# Reading a nanobody interface with a DUF1653 protein

The target is a DUF1653 domain-containing protein from Betaproteobacteria.

Target sequence: MSKLETPTMPKMADADDGLFKPGSKLRHIKTGGFYKVVLLANVEANLEPAYVYESLQSHDFWIRPKAEMEDGRFELVNA

Starting nanobody, numbered sequentially along its chain: QVQLQESGGGLVQPGGSLRLSCAASGFMPNLAGESWVRQAPGEGREWVSYISKRGRYIYYADSVKGRFTIARDNVKNTLYLLMDSLKSDDTAVYYCARFHILDPGSSVNKVKVVWGQGTQVTVSS

A model of the two together, with the target as the first chain:
Amino acid sequence: MSKLETPTMPKMADADDGLFKPGSKLRHIKTGGFYKVVLLANVEANLEPAYVYESLQSHDFWIRPKAEMEDGRFELVNA
Amino acid sequence: QVQLQESGGGLVQPGGSLRLSCAASGFMPNLAGESWVRQAPGEGREWVSYISKRGRYIYYADSVKGRFTIARDNVKNTLYLLMDSLKSDDTAVYYCARFHILDPGSSVNKVKVVWGQGTQVTVSS
């Protein structure tokens, strides 16, 4: 016996389903703040997809619903 | 409060395999999920893999898809990263991380990331 079993739980959303890929740099249009996308995840309590992202100014981490993250308030920034 | 401790790193030849472990002790509320993050010398952090609190959602970075597997043992409260087909590019310090939501009553929440101390993985011939 050699390997730990892989998780077999069904997925509600794949991280690759997001408009913004992990590692993407974003600008919040209203505030001008810069952020880096960490990953797309789900809050299991409500099954809603959400982005985890980091402020490039404060280095705090945030979570925000996917629909809200993708509603046009953030724009991709070239590195 | 929660503490994380990685183990299982080491020196391995290209094509080899390793299993990293991250033992968690203590408590912090509102766990969203757990992750493996790696950092090579002179580079930024790369979020390698993520598993949600109940294992429903799993993420892998493109650089490791098909080679790495994240898994969790709920009885031992231990997170694993099973690393196969290792390449020199996988050389890094590997950290486990936990995401805790600080204000779950808000749609936009600050997240506390709790970090382990790291374990070195070196892939070299």

Every structure and binding outcome here is a computed prediction, not a measurement.

## CDR2 and CDR3

What does Y57T do in the binder's CDR2? It is predicted to be tolerated, with no real gain, so the starting design remains the template, the best design so far on which each step builds. Tyrosine rests against target A13, N42 and E44. Threonine trades E44 for target A41 and hydrogen-bonds to the N42 backbone, apparently an even exchange.

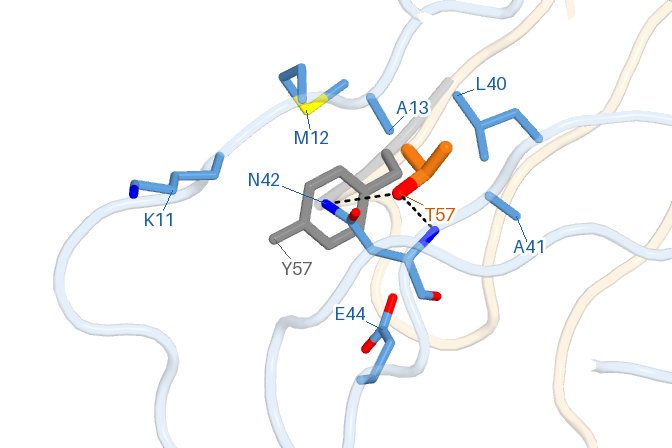
Y57T beside target A13, A41, N42 and E44, with the old side chain gray, the new one orange and the target's residues blue. In every panel, a dashed line is a polar contact in that particular model; the discussion ignores those that don't recur across predictions.

How about Y57L? It scores level with the template, which stays. Leucine touches only target A41, and binder S52 loses its hold on target E44. New bonds from binder R72 and D73 to the target's N-terminal stretch may compensate.

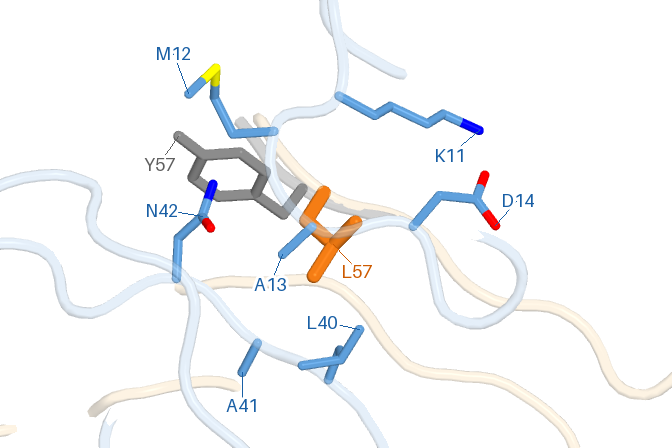
Y57L near target A13, A41 and N42.

What follows from K110D in CDR3? The modelled interaction gets much weaker. The lysine lies against target W62 and forms a salt bridge with target D60. The variant cannot be placed reliably, but aspartate would presumably turn that attraction into repulsion.

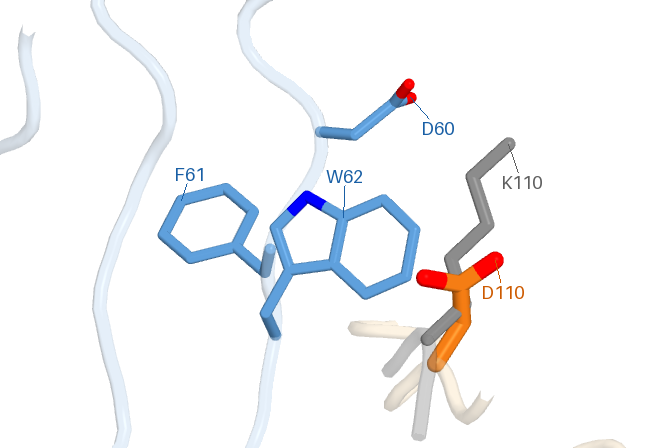
K110D laid onto the template's pose, with target D60, F61 and W62.

How does S52D/S107K fare? The calculation has no real preference, and the template stays. In a shifted pose, binder D52 leaves target E44 for A41 and the N42 backbone, while binder K53 pairs with E44. Position 107 still touches target P65. The rearrangement may explain how an acid is accommodated so near E44.

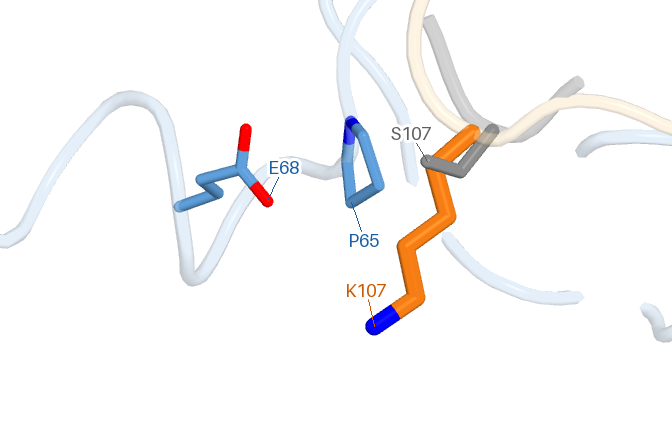
S107K beside target P65 and E68.

What happens with Y57T/K110Y? The pair scores below the template and yields no dependable pose. Since Y57T alone is tolerated, suspicion falls on K110Y, which cannot keep the salt bridge to target D60.

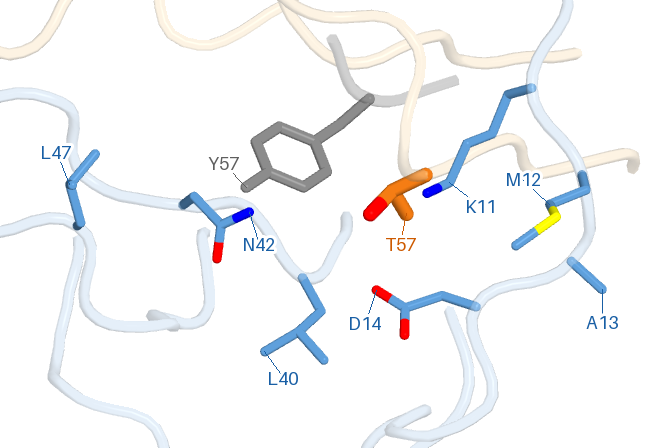
Y57T near target M12, A13, L40 and N42.

And Y57K/V111R? This step is predicted to be severely damaging. Binder V111 pairs backbones with target F61 and nestles against F61, W62 and I63. A long, charged arginine probably suits that hydrophobic patch poorly, but the variant's placement is uncertain and Y57K may share the blame.

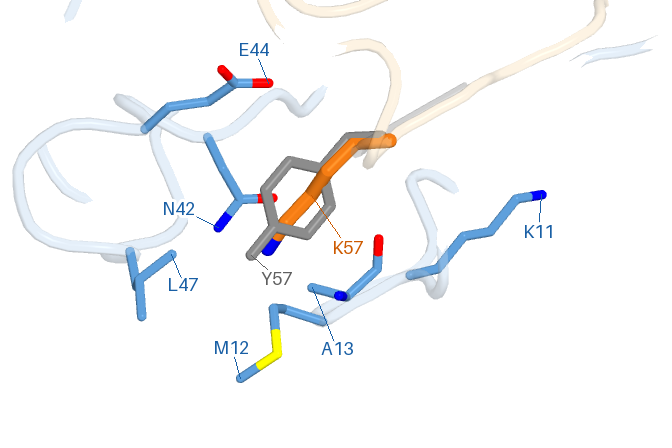
Y57K laid onto the template's pose, near target K11, A13, N42 and E44.

Where does S52E/K110M land? Far below the template, without a trustworthy pose. Glutamate puts a negative charge where serine hydrogen-bonds to target E44, and methionine removes the positive charge facing target D60. Either mutation could be costly, and this step cannot separate them.

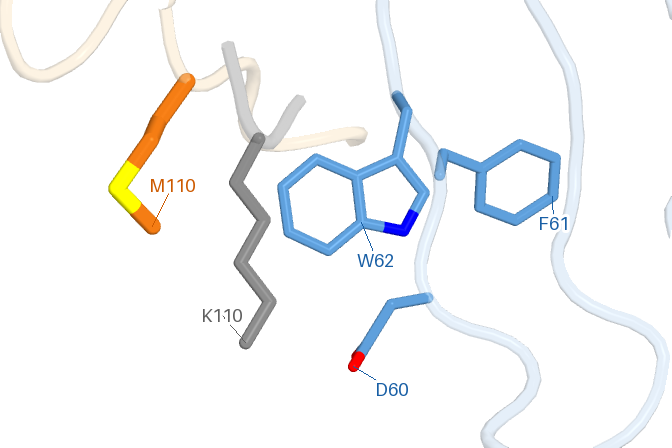
K110M laid onto the template's pose, with target D60, F61 and W62.

What is the effect of G55F/V108K? It is disfavored by the calculation. The backbone of binder G55 bonds to target E44, in a turn that may need glycine's flexibility. Binder V108 leans on target R64, where lysine would bring like charges together. With no reliable structure for the variant, both explanations remain guesses.

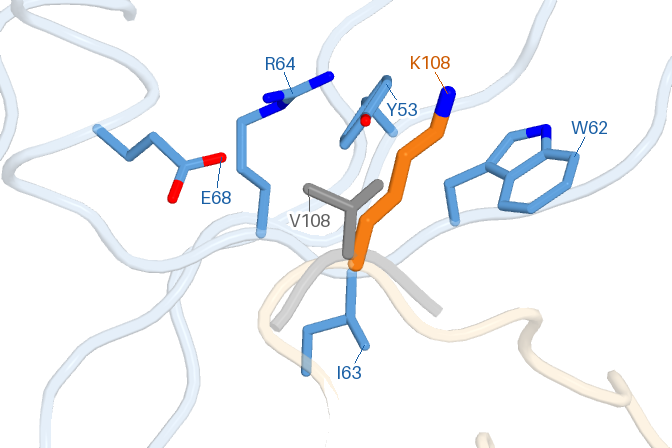
V108K near target W62, R64 and E68.

What does N109E bring? It is predicted to destabilize the complex. Binder N109 bonds to target I63 backbone to backbone, which glutamate could in principle also do. The new pose is uncertain, and the contacts do not explain the loss.

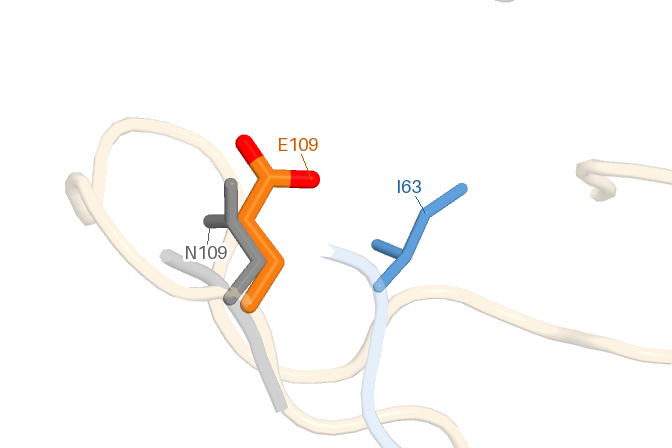
N109E beside target I63.

## CDR2 and the surface around target E44

How does R56S compare? It scores above the starting design and becomes the template. Arginine contributes only a backbone hydrogen bond to target E44, and serine just grazes target K11 and E44. Removing a bulky positive side chain near K11 may help, though these contacts alone do not account for the gain.

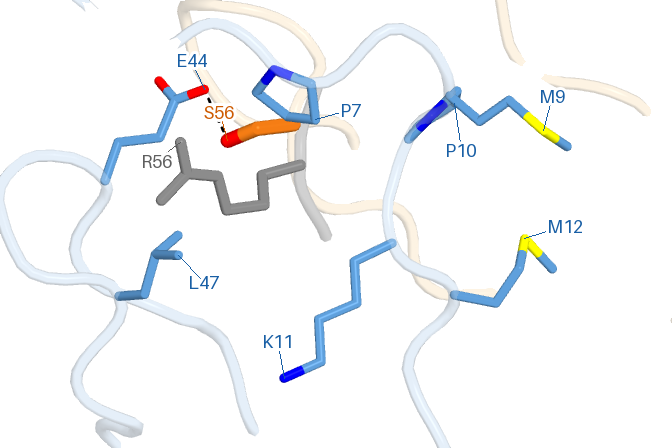
R56S near target P10, K11, M12 and E44.

With S56 in place, what does Y50I/Y57D do? The calculation strongly disfavors it. Position 50 moves from target L39 and A41 to V38 and L39. In this template, binder Y57 lies along target A13 and L40 to N42 and bonds to the L40 backbone, whereas aspartate ends up near the like charge of target D14. The pose shifts, and contacts with target P10 and M12 disappear. Lost packing and repulsion are plausible causes, though neither mutation is tested alone.

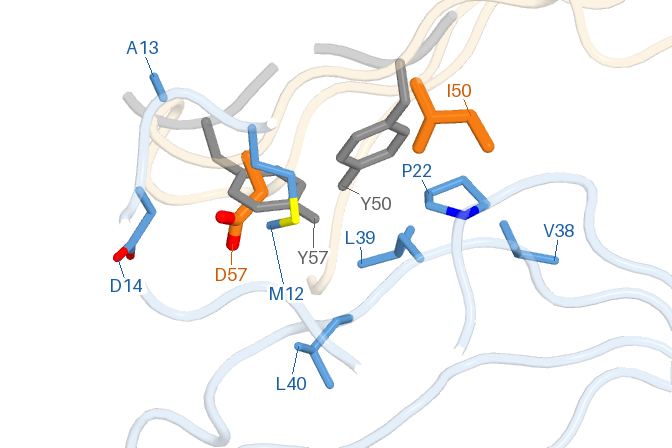
Y50I and Y57D with target A13, D14, V38, L39 and L40.

## CDR1, CDR3 and the target's strands

What about A32L in CDR1? The modelled interaction gets much stronger, and the mutation joins the template. Alanine makes no lasting contact with the target, while leucine reaches target V43 and I63. The longer, branched side chain probably covers hydrophobic surface that alanine is too short to meet.

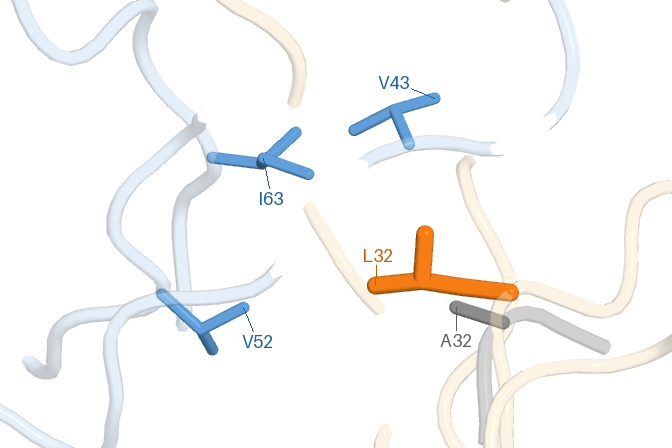
A32L with target V43, V52 and I63.

What comes of F99L/S106G in CDR3? It is predicted to be advantageous, and both mutations are carried forward. Leucine keeps phenylalanine's contact with target V52 but drops V38, and binder Y50 loses target A41. Position 106 has no steady contact before or after. The contacts do not explain the gain, which could reflect an easier fit at 99 or a freer backbone at 106.

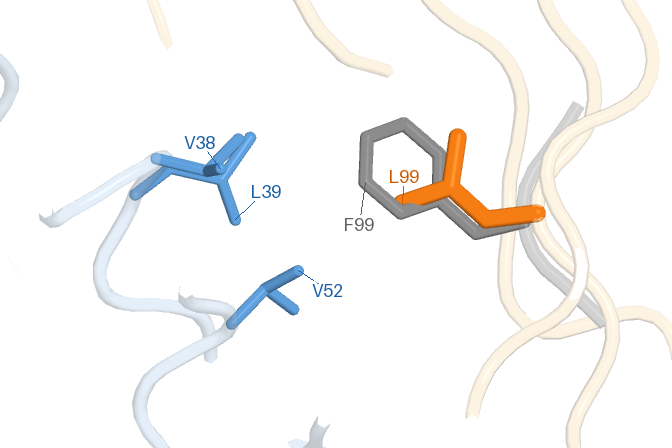
F99L with target V38, L39 and V52.

## Side chains facing target E44, R64 and V43

How does S56T fare on this template? It scores about the same and is not kept. By now binder S56 rests on target E44 and hydrogen-bonds to it through both backbone and side chain. Threonine preserves all this, and it and binder I58 add backbone bonds to target K11. Extra contacts do not guarantee a better prediction.

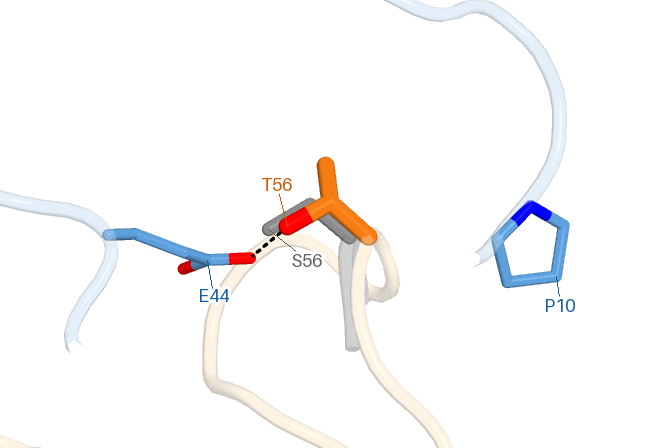
S56T beside target P10 and E44.

What does V108E do? It is predicted to be damaging. One might expect a salt bridge with target R64, but glutamate finds no steady partner. Valine's packing against R64 is gone, as is the contact of binder S107 with target P65. The arginine seems to serve here as a surface to lean on more than as a charge.

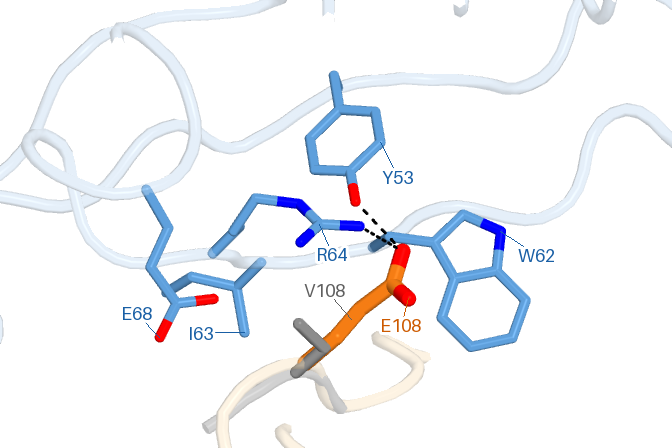
V108E near target W62, R64 and E68.

And L32K? It scores far below the template. Lysine still touches target I63 but loses V43, and binder S56 gives up part of its grip on target E44. Together with A32L, this suggests that position 32 needs nonpolar character as well as reach.

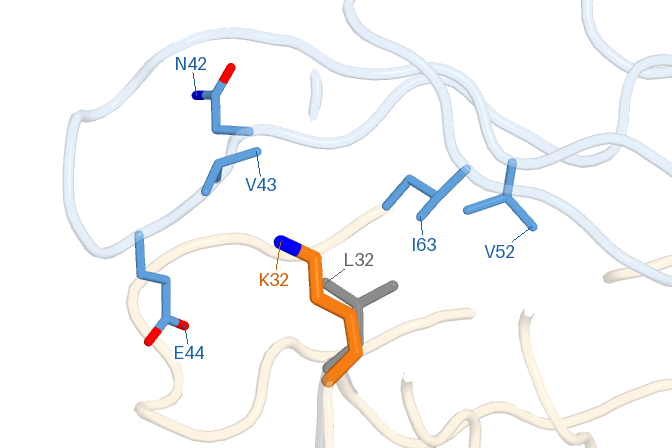
L32K with target V43, E44, V52 and I63.

## The interface as a whole

The best design carries A32L/R56S/F99L/S106G. It scores far above the start, and its interface is predicted with confidence.

Its sequence: QVQLQESGGGLVQPGGSLRLSCAASGFMPNLLGESWVRQAPGEGREWVSYISKRGSYIYYADSVKGRFTIARDNVKNTLYLLMDSLKSDDTAVYYCARLHILDPGGSVNKVKVVWGQGTQVTVSS

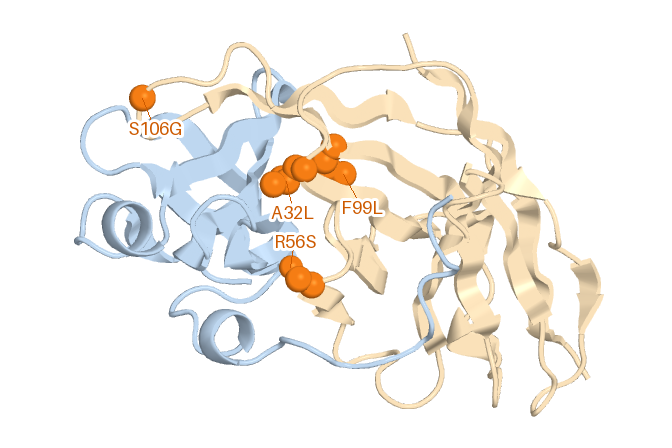
The whole complex, with the target pale blue, the binder pale orange and the side chains that differ from the start as orange spheres.

What does this target want from a binder? The predictions most clearly favor a hydrophobic side chain such as leucine at binder position 32, against target V43 and I63. Binder W47, Y50, L99, V111 and V113 extend that nonpolar packing over target V38, L39, V52 and F61, although W47 and V113 are never varied.

In CDR3, the predictions favor keeping the backbones of N109 and V111 paired with the target's strand, lysine at 110 opposite target D60, and valine at 108 against target R64. In CDR2, they favor a small hydroxyl-bearing residue at 56, which joins binder S52, R54 and G55 around target E44. Position 57 is more forgiving, accepting tyrosine, threonine or leucine in the starting design.

The calculation disfavors lysine at 32 and acids at 108, 109 or 110, and every variant lacking K110 falls behind. Charges at 57 or 111 and bulk at 55 also call for caution, though that evidence comes only from paired mutations.